# Editing a nanobody against a RelE/ParE toxin

The surface this nanobody covers is mostly beta strand, with a stretch of helix and a few loops alongside. Leucine, valine and phenylalanine side chains make much of it greasy, while several basic residues and a glutamate supply charge. It belongs to a RelE/ParE family toxin from a type II toxin-antitoxin system of Gluconobacter.

The target sequence, possibly one domain of the protein: MSKLQTVVELPEFIKRVRALMSDDDRMALINMLAAMPDAGISLGGGLRKVRFSREGGGKRGGYRTLYVFGGRQMPLFLLTVFAKNYK

The starting nanobody (VHH): ELQLVESGGGLVQAGGSLTVSCAASGFTDDTNHMHWSRQAPGKERELVATISSGGGVYYADTVKGRFTISRDNAKNTLYLQMNSLKPEDTAMYYCARVLILSDEPFYWGQGTQVTVSG

Co-folded model of the target and the binder:
């Protein structure tokens, strides 16, 4: 049986994602990481960052998400998110 | 010049407490995500705790409830308070700063040794 990847949104991620993304874009980010939890660049110890963008969501740029992935036996924790062009 | 200097390591008895510090200099105020990781001899580096620019924290299960990450933005200093220390906490503790919006990797300090005996 395939094991689904649990994704947990931490409070700072929730606050920032509400300001930055539509619900559709948020779900697309979550689904991408659930399918490919090791897609981001490893920062060591399970800490990762990943770029995300949607073609329909915006040509203005993408997003960068910091998360923890320690294996499929543990939840993937979404720590924070920034717009690529954050100032 | 980006610089991270850990200090406060030492020898401590099992069950004891210790605080390690990381002085950061030269960083900008864009995104200030920092973390502690540790590496024991012969083991892989493991994430201990993170603190984001918004103050959100994450702890590895192995330290949750015993360790507290915090920082003093006025002093640009990151802290790790370690309580109820165990011999398996013995490791070199590294401070790191993550540049979330940069394509460059992250910055490491040189580490501070924590040795838990007993």
């Amino acid at each position: 049986m395939s094991k689904l990847q649990t994704v947990v949104e931490l409070p700072e991620f929730i606050k920032r994602v509400r300001a930055l993304m539509s619900d559709d874009d948020r779900m697309a980010l979550i689904n991408m990481l659930a399918a490919m939890p090791d897609a981001g660049i490893s920062l060591g110890g399970g800490l990762r960052k990943v770029r995300f963008s949607r073609e329909g969501g915006g040509k203005r740029g993408g997003y960068r998400t910091l998360y923890v992935f320690g294996g499929r036996q543990m939840p993937l924790f979404l720590l924070t998110v920034f717009a690529k062009n954050y100032k | 010049e980006l610089q991270l200097v850990e200090s406060g390591g030492g020898l401590v008895q099992a069950g004891g407490s210790l605080t390690v510090s990381c002085a950061a200099s030269g960083f900008t105020d864009d995104t200030n995500h920092m973390h502690w990781s540790r590496q024991a001899p012969g083991k892989e580096r493991e994430l201990v705790a993170t603190i984001s620019s918004g103050g959100g924290v994450y702890y590895a299960d192995t330290v949750k409830g015993r360790f507290t990450i915090s920082r003093d933005n006025a002093k640009n200093t990151l802290y790790l308070q370690m309580n109820s220390l165990k011999p398996e906490d013995t490791a070199m503790y590294y401070c790191a700063r993550v540049l979330i919006l940069s394509d460059e990797p992250f910055y490491w300090g040189q580490g501070t040794q924590v040795t838990v005996s007993g």

Every structure and outcome here is a computer prediction, with nothing measured in the lab. Each step compares a variant with the parent sequence, meaning the best design so far. Residues are numbered sequentially along each chain, not by an antibody scheme, and edits are always to the binder, whose three binding loops are CDR1, CDR2 and CDR3.

## 1. What does L101->F + D103->Y do?

Result: Predicted binding is greatly reduced. In the parent's CDR3, L101 rests against target R64 and Y86, and D103 forms salt bridges with target R51 and R64. The variant cannot be placed reliably. Removing a negative charge beside two arginines is a plausible cause, though the two edits cannot be separated.

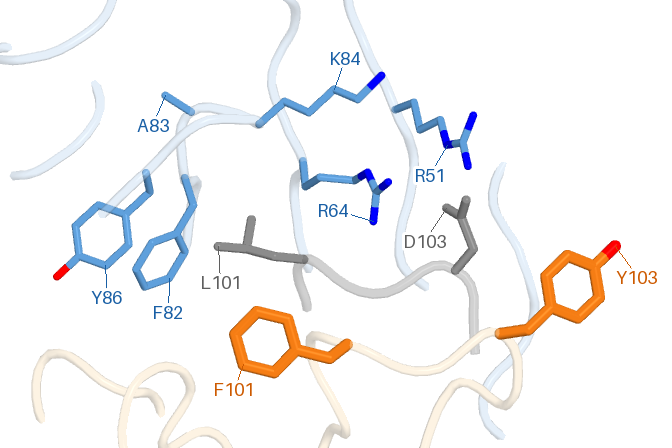
L101->F + D103->Y overlaid on the parent's pose, with old side chains gray, new ones orange and target residues, including R51, R64 and Y86, blue. The close-ups each come from a single predicted structure, whose polar contacts are dashed; only those that persist from model to model count as bonds in the text.

## 2. How does S53->D fare?

Result: Predicted binding is essentially unchanged, so the parent stays. In CDR2, serine's hydrogen bond to target R16 becomes a salt bridge, and the aspartate also meets target F82. The cost of stripping water from a charge may cancel the gain.

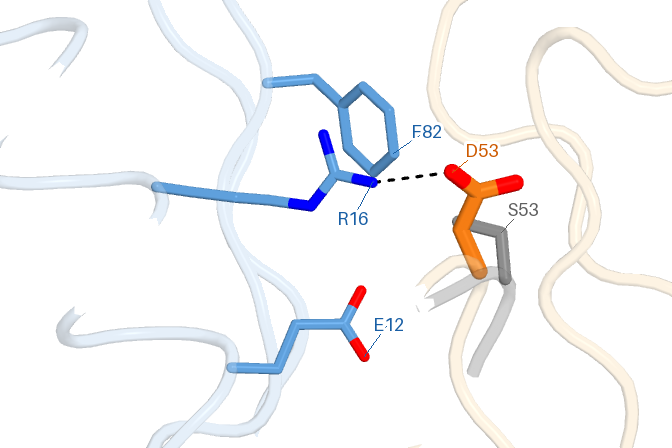
S53->D with target E12, R16 and F82.

## 3. What about G54->Y + I100->E?

Result: The variant ranks about level with the parent and is not kept. In CDR2, Y54 trades glycine's backbone hydrogen bond to target E12 for packing against E12 and R16, plus a hydrogen bond to R16. In CDR3, E100 still touches target F82 but loses isoleucine's contacts with L66 and R64. Gains and losses may offset each other.

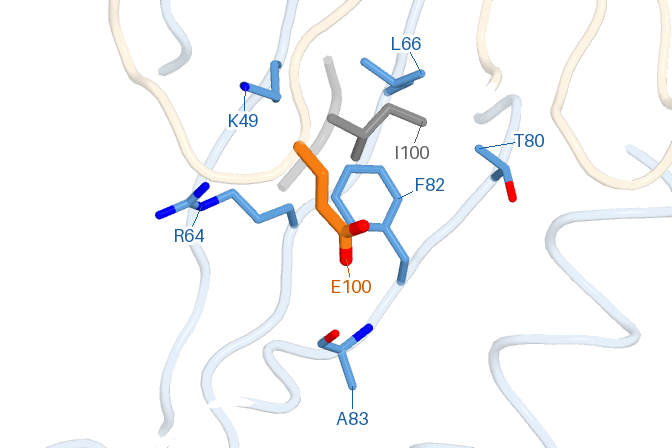
I100->E with target R64, L66 and F82.

## 4. Where does T50->L + S53->H rank?

Result: Far lower than the parent. In CDR2, T50 only grazes target L47 and L79, while S53 hydrogen-bonds to target R16. Both replacements are larger and might crowd the interface, but there is no dependable model of the complex to show it.

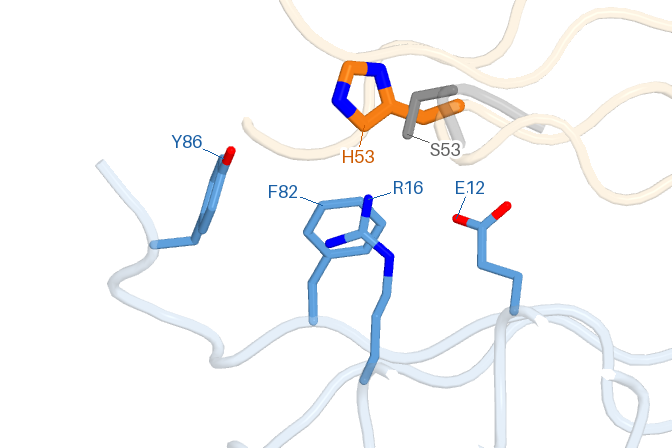
S53->H overlaid on the parent's pose, near target E12, R16 and F82.

## 5. What happens with S52->K?

Result: Predicted binding is sharply reduced. Binder S52 hydrogen-bonds to target E12, and with lysine the nanobody finds no convincing placement. Although its charge complements glutamate, lysine is probably too long for this space.

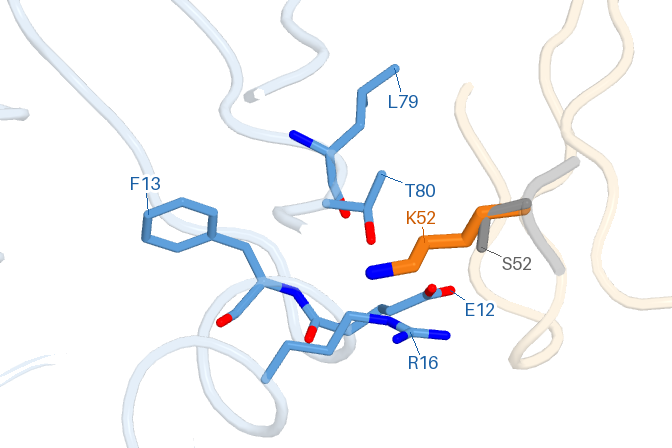
S52->K overlaid on the parent's pose, near target E12, F13 and T80.

## 6. What is the effect of S102->W?

Result: This variant ranks far lower. S102 in CDR3 hydrogen-bonds through its backbone to target K49 and R64. The tryptophan version yields no trustworthy pose, which suggests that a bulky ring keeps the loop from lying where those bonds can form.

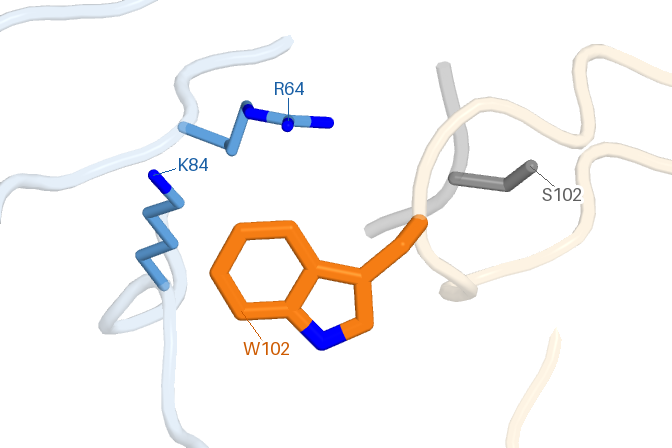
S102->W overlaid on the parent's pose, near target R64 and K84.

## 7. How does G56->H + L101->D compare?

Result: Predicted binding is reduced. H56 in CDR2 gains contact with target P11 and E12. However, D101 gives up leucine's hold on target R64 and Y86 and merely brushes K84 and N85, while binder T31 leaves target F82. The lost nonpolar packing may outweigh what histidine adds.

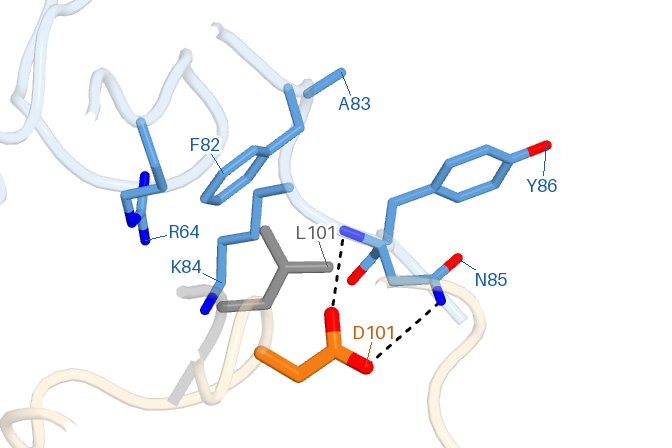
L101->D with target R64, K84, N85 and Y86.

## 8. What does F106->Q do?

Result: Predicted binding is greatly improved, and this variant becomes the parent sequence. F106 in CDR3 lies against target L43. Glutamine keeps that contact and adds a hydrogen bond to the L43 backbone, which phenylalanine's ring cannot make. That bond likely explains the gain: even a hydrophobic target residue has polar main-chain atoms to satisfy.

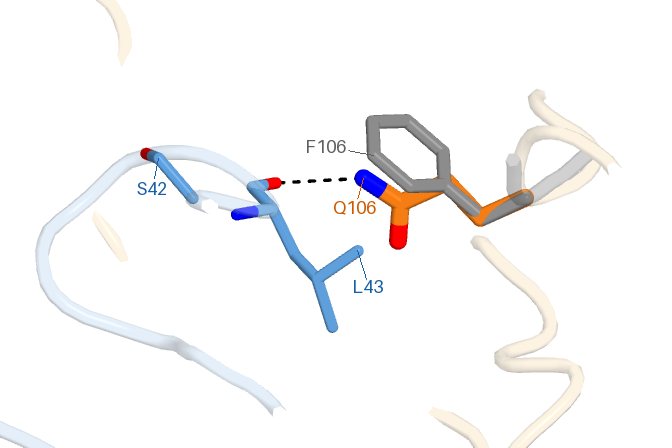
F106->Q with target S42 and L43.

## 9. Where does T31->P + V57->T rank?

Result: Higher, and both edits are carried forward. P31 in CDR1 sits against target F82 and Y86 as threonine does in the parent, and CDR2 position 57 still only skims target L10. Binder D30 even loses contact with target Y86, so the contacts do not explain the gain. Proline might steady the loop, but neither edit is tested alone.

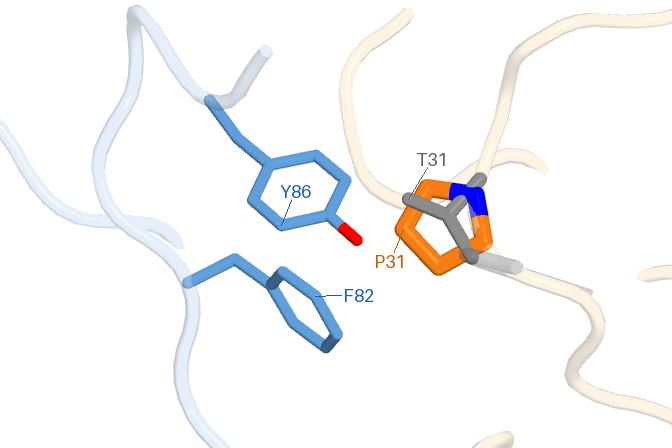
T31->P with target F82 and Y86.

## 10. What about G54->L + E104->D?

Result: Predicted binding is about the same, and the parent is retained. L54 exchanges a backbone hydrogen bond to target E12 for packing against E12, R16 and F82. In CDR3, the shorter D104 loses a backbone hydrogen bond to target K49. Extra packing may balance the lost bonds.

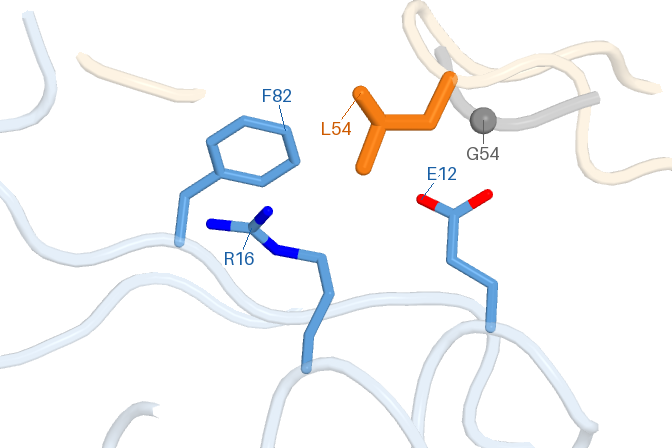
G54->L with target E12, R16 and F82.

## 11. How does D29->L + G54->S fare?

Result: The pair ranks much lower. S54 still hydrogen-bonds to target E12, and CDR1 position 29 goes from a faint contact with target K87 to no lasting one. Elsewhere, despite some new contacts, binder P31 loses target F82 and Y86, and binder G56 loses its bond to E12. The harm may therefore come indirectly, from shifted loops.

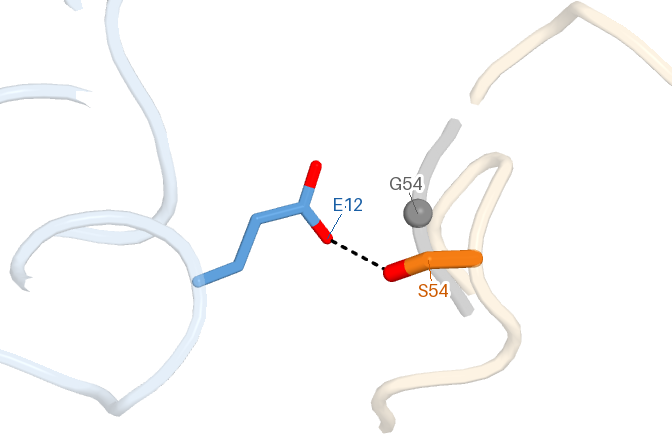
G54->S with target E12.

## 12. What is the effect of Y58->F?

Result: Predicted binding is effectively unchanged, and tyrosine stays. Y58 in CDR2 covers a hydrophobic patch of target L10, V68, F77 and L79. Phenylalanine reaches all but L10, suggesting that the ring does the work and the hydroxyl is dispensable.

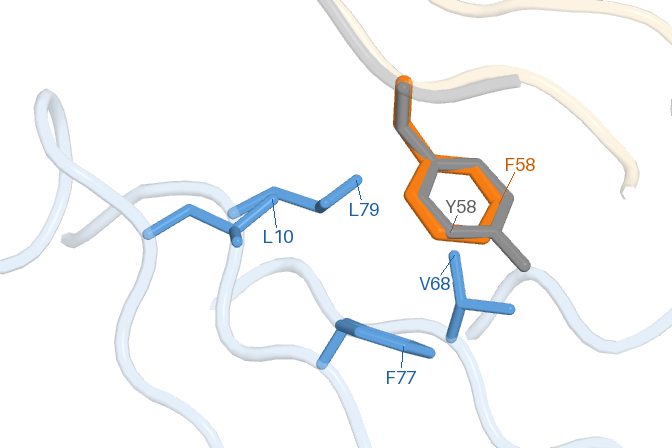
Y58->F with target L10, V68, F77 and L79.

## 13. What happens with P31->F + E104->Y?

Result: Predicted binding is reduced. Despite its size, F31 makes no stable contact, whereas proline nestles against target F82 and Y86. Y104 preserves the backbone hydrogen bond to target K49, but binder L101 also loses target Y86. Poorer packing around these aromatic residues is a reasonable explanation.

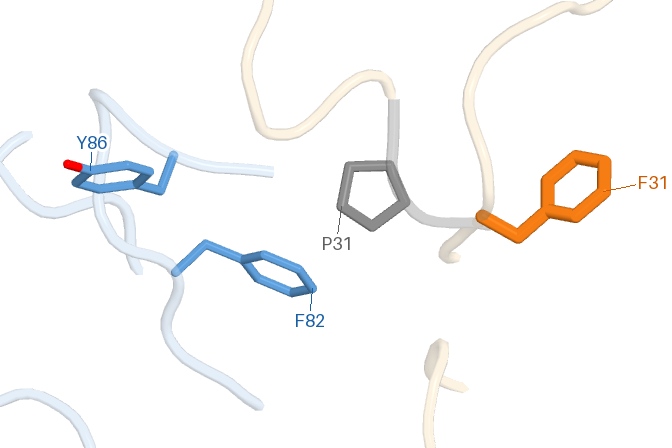
P31->F with target F82 and Y86.

## 14. How does I100->T + P105->Y compare?

Result: It ranks lower than the parent. In CDR3, the smaller, more polar T100 loses isoleucine's packing with target F82. Y105 reaches target I41, but binder S102 drops its backbone bond to target K49. Either the lost hydrophobic contact or a loop loosened by removing proline could be responsible.

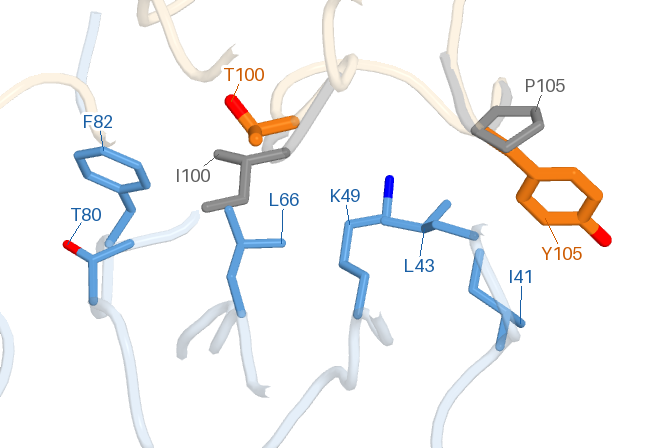
I100->T + P105->Y with target I41, K49 and F82.

## 15. What does G54->Y + Y58->L do?

Result: Predicted binding is strongly reduced. Y54 meets target E12 and R16 as in step 3, while L58 retains target V68, F77 and L79 but misses L10. Binder G56 also loses its bond to target E12. Since Y54 is tolerated in that earlier pairing, suspicion falls on leucine, which may cover the patch less fully than a flat ring.

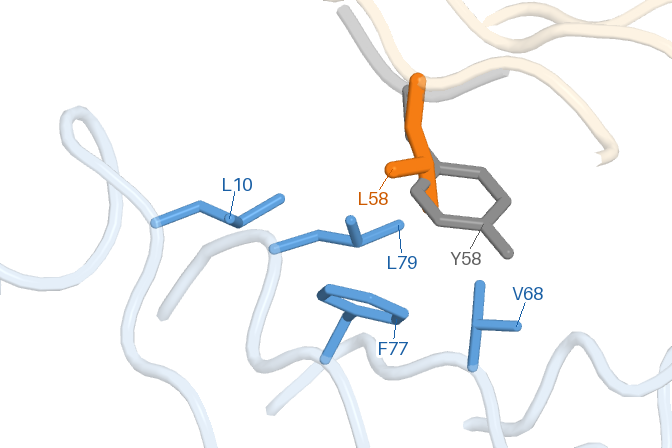
Y58->L with target L10, V68, F77 and L79.

## 16. Where does Y58->D rank?

Result: Much lower. Of the target's hydrophobic patch, aspartate keeps only a glancing contact with V68, and the binder's framework residue L47 also loses its packing there. A short, charged side chain appears poorly suited to this oily surface.

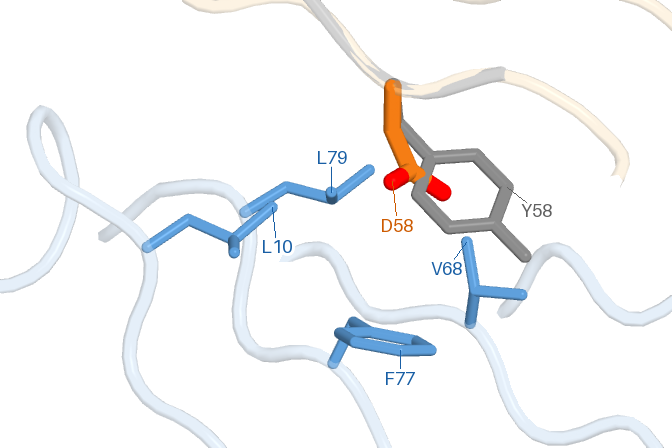
Y58->D with target L10, V68, F77 and L79.

## 17. How does D29->Y + H33->L fare?

Result: Predicted binding is improved, and both CDR1 edits are kept. Y29 has no persistent target contact. L33 touches only target L66, where histidine also reaches T80 and F82. Hydrogen bonds shift too: binder S52 gains one to target E12 as G54 loses its own, and binder I100 replaces E104 at target K49. Leucine may be a better nonpolar partner for L66, but the contacts do not settle which edit helps.

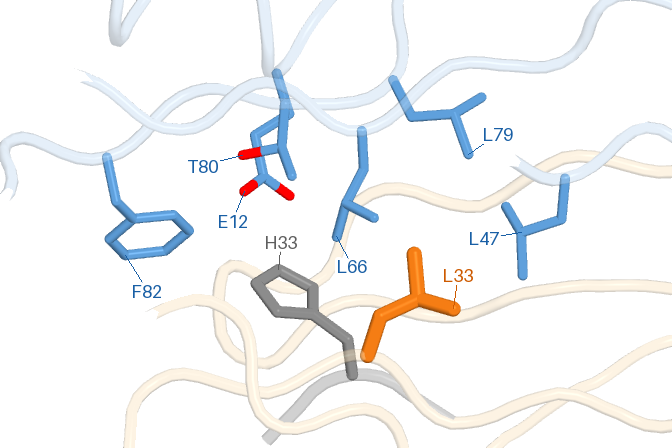
H33->L with target L66, T80 and F82.

## The highest-ranked design

The best sequence overall: ELQLVESGGGLVQAGGSLTVSCAASGFTYDPNLMHWSRQAPGKERELVATISSGGGTYYADTVKGRFTISRDNAKNTLYLQMNSLKPEDTAMYYCARVLILSDEPQYWGQGTQVTVSG

It carries D29->Y + T31->P + H33->L + V57->T + F106->Q. It ranks far higher than the start, and its interface is predicted with confidence.

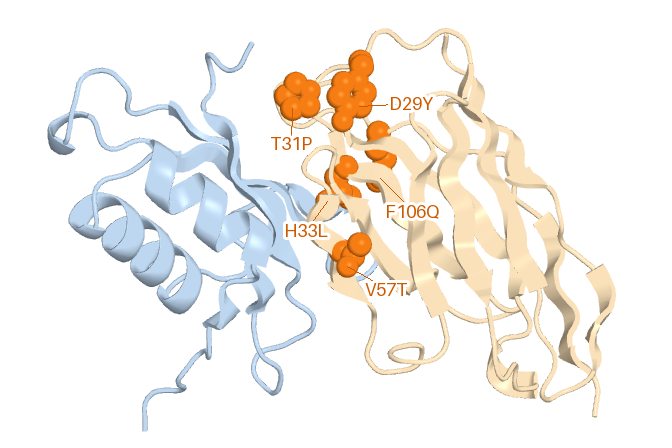
The final complex, with the target pale blue, the binder pale orange and side chains that differ from the start as orange spheres.

## What this target wants from a binder

The predictions favor nonpolar cover for the target's hydrophobic surface. Binder position 58 does best with an aromatic ring, tyrosine or phenylalanine, over target V68, F77 and L79. Binder P31, L33, I100 and L101 together cover target L66, F82 and Y86, although the evidence for each comes from paired edits.

Among polar contacts, the predictions favor glutamine at binder position 106, which both packs against target L43 and bonds to its backbone. They also favor small residues at binder positions 52, beside target E12, and 102, where the CDR3 backbone bonds to target K49. The best design keeps the acidic D103 paired with target R51.

The clearest things to avoid are lysine at 52, tryptophan at 102 and aspartate at 58, each of which greatly reduces predicted binding on its own. Variants that put polar residues at 100 or 101, or add contacts from 53 or 54, never rank higher. On this surface, the predictions favor side chains that fit their space and preserve the loops' existing contacts over those that simply touch more of the target.